Q: The target is NA, a protein from Desulfovibrionaceae, or possibly one domain of it: MGYRSDVGLALTQAAVQTLNEKMNALDKTSEAFAVITDFFAYADKHFEDTDSGSEVYLWEHLKWYEEFPDVGFIEHLLAELDWDDFLFIRIGEELEDIDTRGSFWDNPFDLGISRSIVISDPND

The starting nanobody, numbered sequentially along its chain, is: EVQLVESGGGLVQAGGSLRLFCAASGFTFSDYEVAWLRQAPGKRREWVALIRPSGIIRYADSVKDRFTISRDNAKNTVSLQMNSLKPEDTAIYFCARKDEYGRALWGQGTQVTVSS

Co-folded model of the target and the binder:
């Protein structure tokens, strides 16, 4: 069980390069390497903008705890990146639990949060 | 009601200057990261300058040393001083604020046209 989040991350081409450099610096025999590699490979959505070299990732319904190797890797990456080179959004299960970092004002993916009211018919 | 209104656009000759203004209602600019962006015909909207609540200011390389963003807390406005204007600066200029969801809240824009 545990508290779940949805996470979006948009990166400029420069930030993608930094991401790749940090991935390449990992100990490839470590369990952490396998976990981190799988995390990026199995994002729920991953788009590339060929015009700018920017990329966006979406992960849905995951535990976001810094002691996890994949989460810790992203947290360290964001701490190193120029604030203009990424946009990070995490939303948790509670409405007020929103963590937005970075700027990336002209990202081509329109990364953002959408809210809606959901209803269902109990007879269906 | 949260609104942003840009003004100060116009026609100017290359090498000239313009000052754009962005007036806010319904919120205080000093509490939010605010940016100027621009959109030329047939091009994507591009970021130009920003000012953060901390006072940090950043510029796109294409306008660095020519444009100056500033904030007037008493008037609740953000402005963009544009010097040494070039024809390639011709665009609709927008001011924007990030909302709590990471989406930009825009004004209607003001046209800047730089003739050669």

A: All the structures and binding effects discussed here are computed, and none is measured.

Q: What does Y101G do in the binder's CDR3?

A: The starting design has no reliable pose, so Tyr101 has no assignable partners. The substitution is predicted to be neutral. Placement is just as uncertain without the ring, and the starting design remains the current lead.

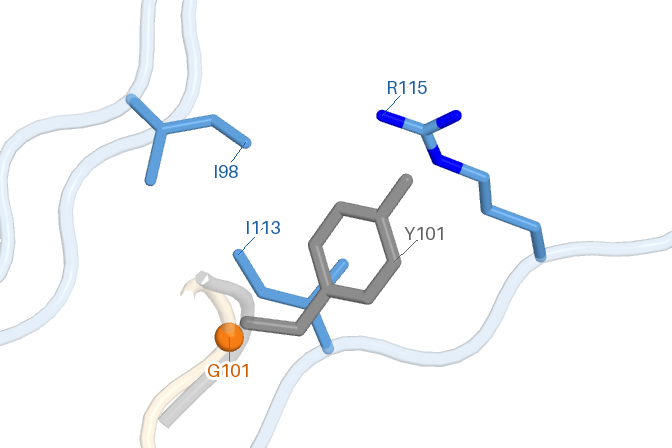
Y101G with target Ile98, Ile113 and Arg115, showing the old side chain in gray, the new in orange and target residues in blue. Only one of the repeated predictions is pictured each time, with dashes for its possible hydrogen bonds; the text goes by what most predictions agree on, which may be fewer bonds.

Q: How about E33Y in CDR1, R58Q in CDR2 and Y101R in CDR3, none of which has a defined contact to lose?

A: The combination is predicted to be deleterious and is dropped. It removes two charges and adds another, but with no dependable pose, none of these changes can be blamed.

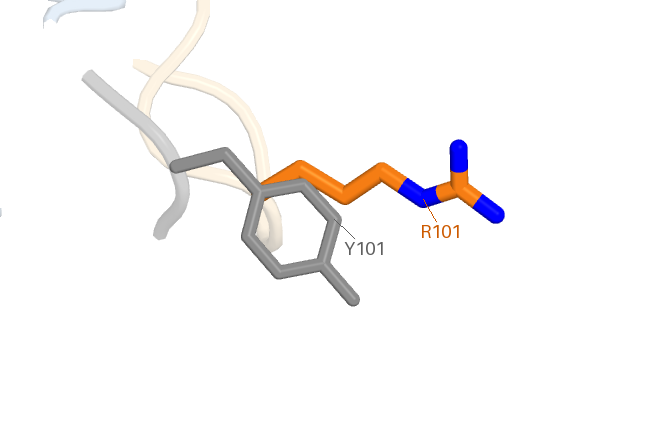
Y101R with the designs superposed and no target residue close enough to draw.

Q: What if Arg58, still without known partners, changes alone through R58Y?

A: This too is predicted to be deleterious. The binder stays unplaced, so contacts cannot explain why an aromatic ring fares worse than the positive charge.

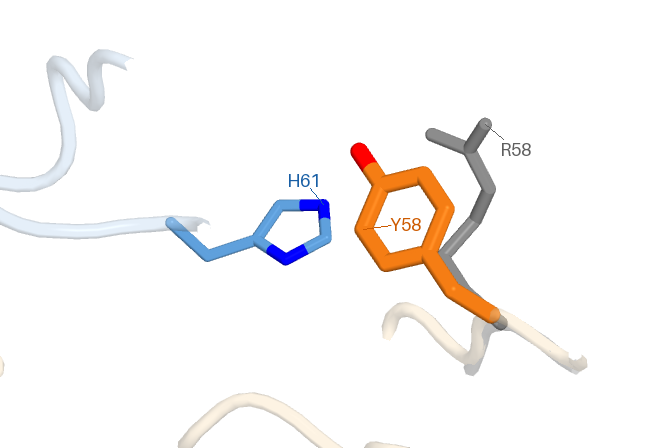
R58Y with target His61, the designs superposed.

Q: A35V, L50F and K98Y alter one position in each CDR, all without established contacts. What follows?

A: Together they are predicted to be deleterious. The added hydrophobic bulk yields no convincing pose, and the current lead stands.

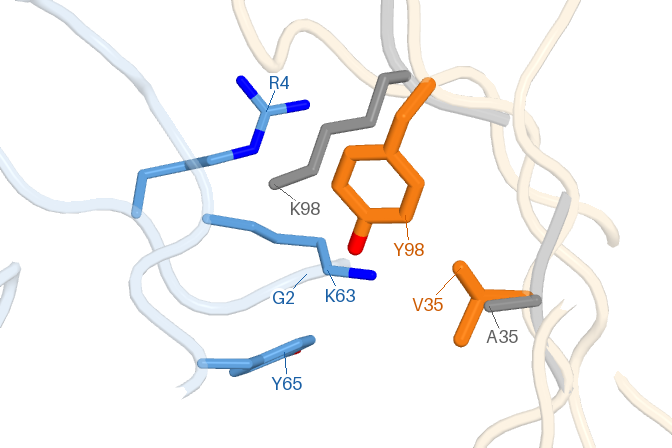
K98Y and A35V with target Gly2, Arg4, Lys63 and Tyr65, the designs superposed.

Q: And A96I, at the base of CDR3, where the alanine has no assigned partner?

A: The larger, branched side chain is predicted to be deleterious and is not kept. There is no trustworthy interface to show why.

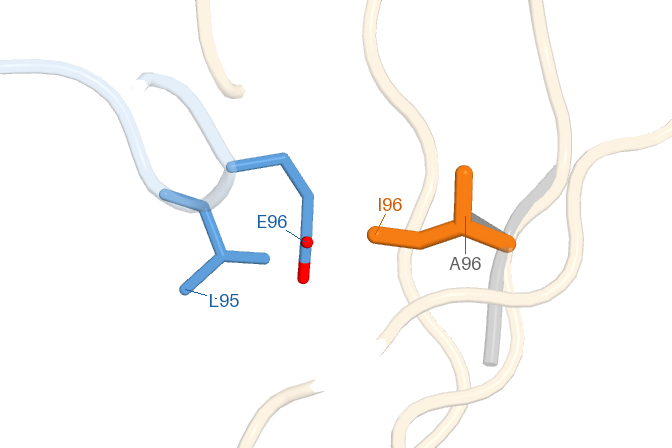
A96I with target Leu95 and Glu96, the designs superposed.

Q: Leu50 in CDR2 also lacks defined contacts. What does L50Y do?

A: It is predicted to be strongly beneficial and becomes the current lead. The binder now adopts a well-defined pose, with Tyr50 against target Trp83, Asp84, Ser103 and Trp105 and hydrogen-bonded to Asp84. Tyrosine probably suits this mixed patch because its ring can meet the tryptophans while its hydroxyl serves the carboxylate. The earlier candidate with phenylalanine here had other substitutions, so it does not isolate the hydroxyl's role.

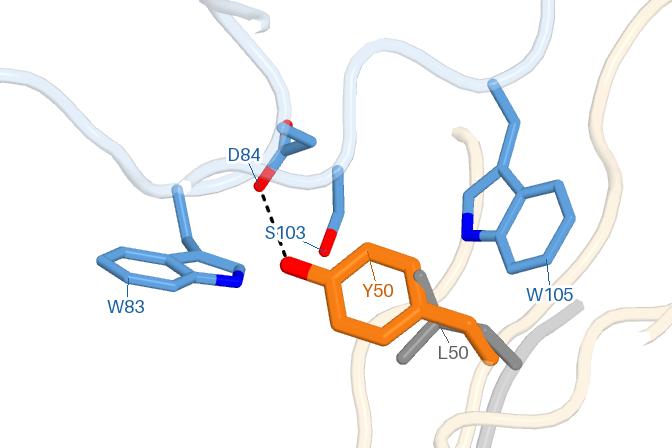
L50Y with target Trp83, Asp84, Ser103 and Trp105.

Q: In that pose, binder Ala35 and Ala96 rest against target Trp105, and binder Arg103 grazes target Ile113. What about A35M, A96R and R103N?

A: This candidate is predicted to be strongly deleterious, and the pose becomes unreliable. Two long side chains may crowd the space that the alanines leave for the target's tryptophan, though the three effects cannot be separated.

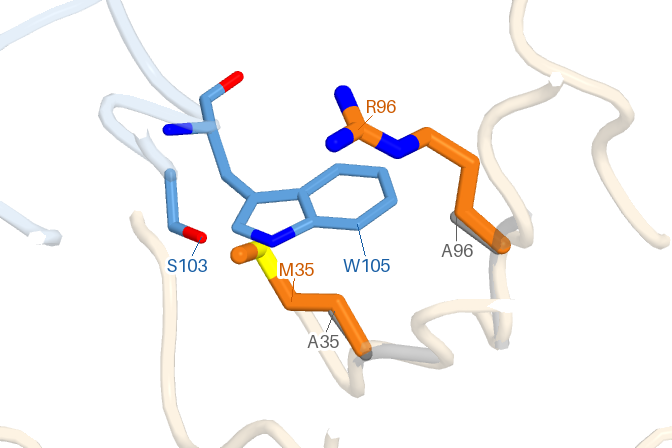
A96R and A35M with target Ser103 and Trp105, the designs superposed.

Q: Binder Tyr101 lies against target Ile113 and Arg115, with a backbone-to-backbone hydrogen bond to Ile113. How does Y101L fare?

A: It is predicted to be neutral, leaving the current lead in place. Leu101 keeps only the Arg115 contact, which suggests that the ring is dispensable. The contacts do not explain why losing Ile113 costs so little.

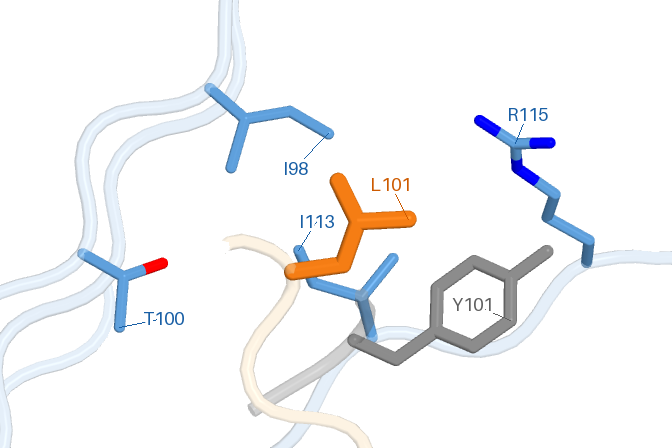
Y101L with target Ile98, Thr100, Ile113 and Arg115.

Q: Lys98 in CDR3 leans on target Trp105. What happens with K98R?

A: The swap is predicted to be neutral and is not adopted. Arg98 retains Trp105 and also reaches target Leu87. Both side chains can lay a long, positively charged arm along an aromatic ring, which may make them nearly interchangeable here.

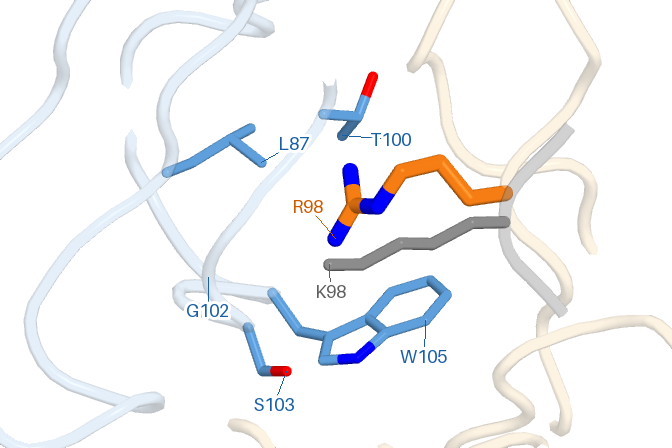
K98R with target Leu87, Thr100, Gly102, Ser103 and Trp105.

Q: Consider Y50N, R97D and Y101L. Binder Tyr50 holds the patch around target Asp84, binder Arg97 brushes target Trp105, and binder Tyr101 meets target Ile113 and Arg115.

A: The set is predicted to be strongly deleterious, leaving no credible pose. Since Y101L is tolerated alone, suspicion falls on the other two. Asparagine lacks tyrosine's reach and broad ring, and Asp97 brings negative charge toward an acidic target.

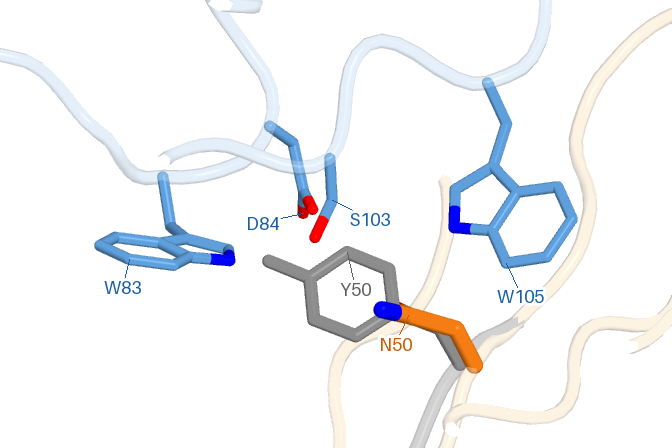
Y50N with target Trp83, Asp84, Ser103 and Trp105.

Q: What about K98R, Y101L and R103H together? The outgoing residues touch target Trp105, target Ile113 and Arg115, and, faintly, target Ile113, respectively.

A: This candidate is predicted to be beneficial and takes over as the current lead. Binder His103 sits against target Gly112 and hydrogen-bonds to the backbone of Ile113. Binder Leu101 contacts target Ile113 and Arg115, this time with the backbone hydrogen bond intact, and binder Arg98 spans target Leu87 and Trp105. Elsewhere, binder Glu33 gains a hydrogen bond to target Trp83. Histidine is a plausible contributor, as the other two are individually neutral, but this comparison cannot prove it.

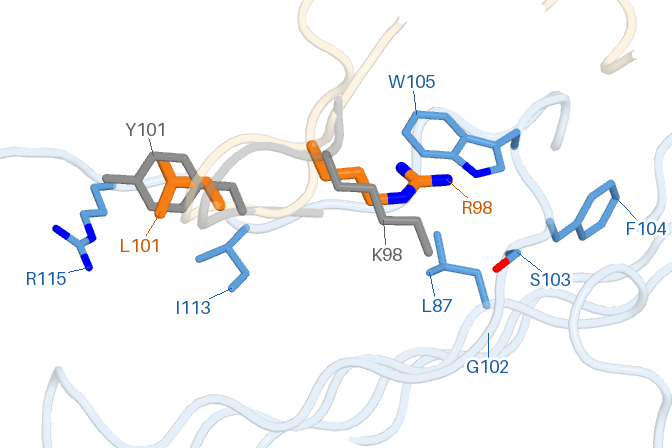
Y101L and K98R with target Leu87, Trp105, Ile113 and Arg115 among the surrounding residues.

Q: Binder Arg52 touches target Trp83, binder Arg58 forms salt bridges with target Asp82 and Asp84, and binder Arg98 covers target Leu87 and Trp105. What do R52Y, R58L and R98M do?

A: They are predicted to be strongly deleterious as a group, and no clear pose survives. Removing three positive charges probably weakens the match to this acidic surface. Leucine cannot replace the salt bridges, although no single substitution is shown to be responsible.

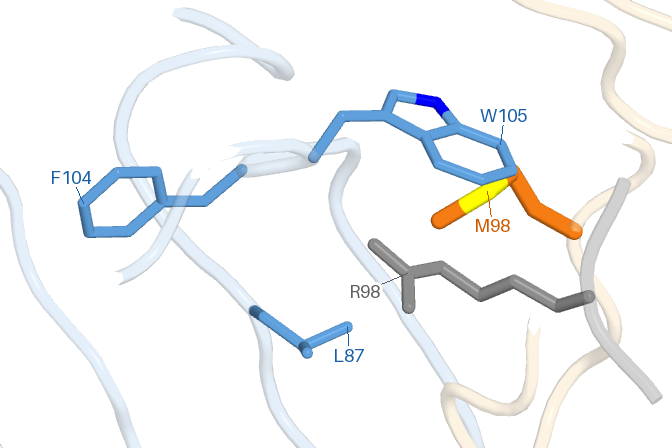
R98M with target Leu87, Phe104 and Trp105, the designs superposed.

Q: And A35F, R98G and L101S? Binder Ala35 and Arg98 both meet target Trp105, Arg98 also reaches Leu87, and binder Leu101 adjoins target Ile113 and Arg115.

A: Their joint effect is predicted to be strongly deleterious, again with uncertain placement. Phenylalanine may overfill the space beside the tryptophan, while glycine and serine give up packing surface. Any of these could contribute.

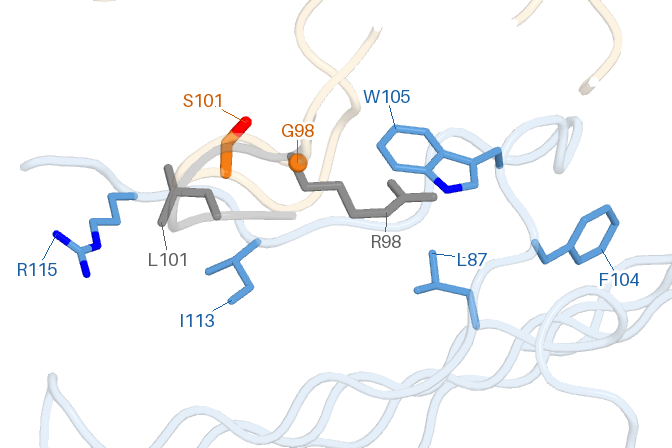
L101S and R98G with target Leu87, Phe104, Trp105, Ile113 and Arg115, the designs superposed.

Q: Binder His103 contacts target Gly112 and bonds to the Ile113 backbone. What does H103R do?

A: Restoring arginine is predicted to be deleterious, so histidine stays. Arg103 only skims target Ile113, losing both the hydrogen bond and Gly112. This isolates histidine's contribution in the current lead, and its compact ring probably fits against the target's backbone better than a long, flexible chain does.

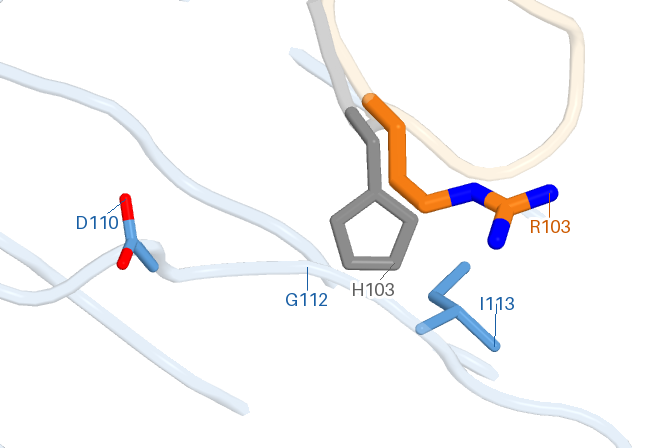
H103R with target Asp110, Gly112 and Ile113.

Q: Binder Arg97 makes only glancing contact with target Trp105. How does R97P turn out?

A: It is predicted to be strongly deleterious. Pro97 still brushes Trp105, and binder Trp47 gains contact with that residue, but binder Arg58 no longer packs against target Asp82 and binder Arg98 leaves target Leu87. Proline may distort the base of CDR3 and shift the interface, and the lost charge could matter too.

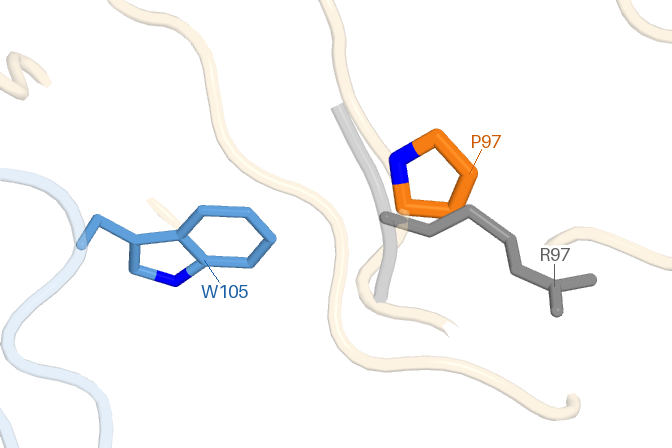
R97P with target Trp105.

Q: What about L101P, where the binder's leucine touches target Ile113 and Arg115 and shares a backbone hydrogen bond with Ile113?

A: Proline here is predicted to be strongly deleterious, with no dependable pose. It has no backbone NH to donate and restricts the loop's shape. Because the lone Y101L candidate tolerates losing that hydrogen bond, the conformational restriction may be the larger problem.

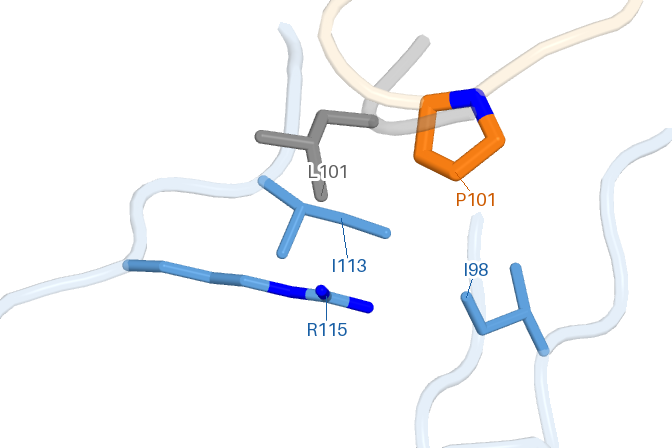
L101P with target Ile98, Ile113 and Arg115, the designs superposed.

Q: Gly102 in CDR3 just brushes target Leu111. What does G102V do?

A: The substitution is predicted to be beneficial and joins the current lead. Val102 nestles against target Leu87, Ile89, Thr100 and Ile113. Its branched, nonpolar side chain likely fills a largely hydrophobic hollow that glycine leaves empty.

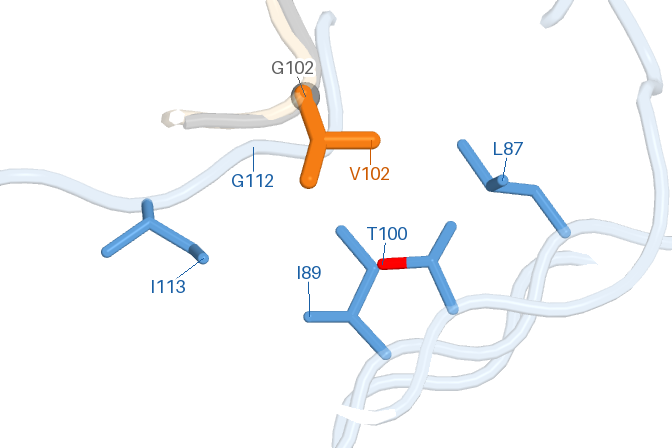
G102V with target Leu87, Ile89, Thr100, Gly112 and Ile113.

Q: Which design is best overall?

A: It carries L50Y, K98R, Y101L, G102V and R103H, has a confidently modelled interface, and is predicted to be a large improvement on the start: EVQLVESGGGLVQAGGSLRLFCAASGFTFSDYEVAWLRQAPGKRREWVAYIRPSGIIRYADSVKDRFTISRDNAKNTVSLQMNSLKPEDTAIYFCARRDELVHALWGQGTQVTVSS

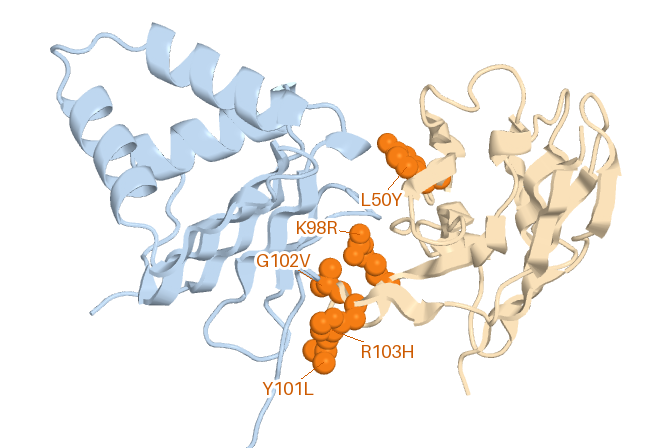
The whole final complex, with the target pale blue, the binder pale orange and side chains that differ from the start as orange spheres.

Q: What does this target want from a binder?

A: The predictions favor a close fit around target Trp105, which is surrounded by binder Glu33, Ala35, Leu37, Ala96, Arg98 and Ala104. Small residues appear to suit positions 35 and 96, and either lysine or arginine serves at 98. Tyrosine at binder position 50 brings the clearest gain, pairing ring contacts near target Trp83 with a hydrogen bond to Asp84.

Positive charge complements the acidic patches in the model. Binder Arg58 pairs with target Asp82 and Asp84, and framework Arg44 with target Asp49 and Asp51, although position 44 is never varied.

In CDR3, the predictions favor leucine or tyrosine at 101 beside target Ile113 and Arg115, a compact hydrophobic residue such as valine at 102 against target Leu87 and Ile89, and histidine at 103 to bond with the target's backbone. They disfavor proline at 97 or 101. Less certainly, because the evidence comes from combined substitutions, they also disfavor bulk at 35 and 96, a small polar replacement for Tyr50, and stripping away the interface arginines.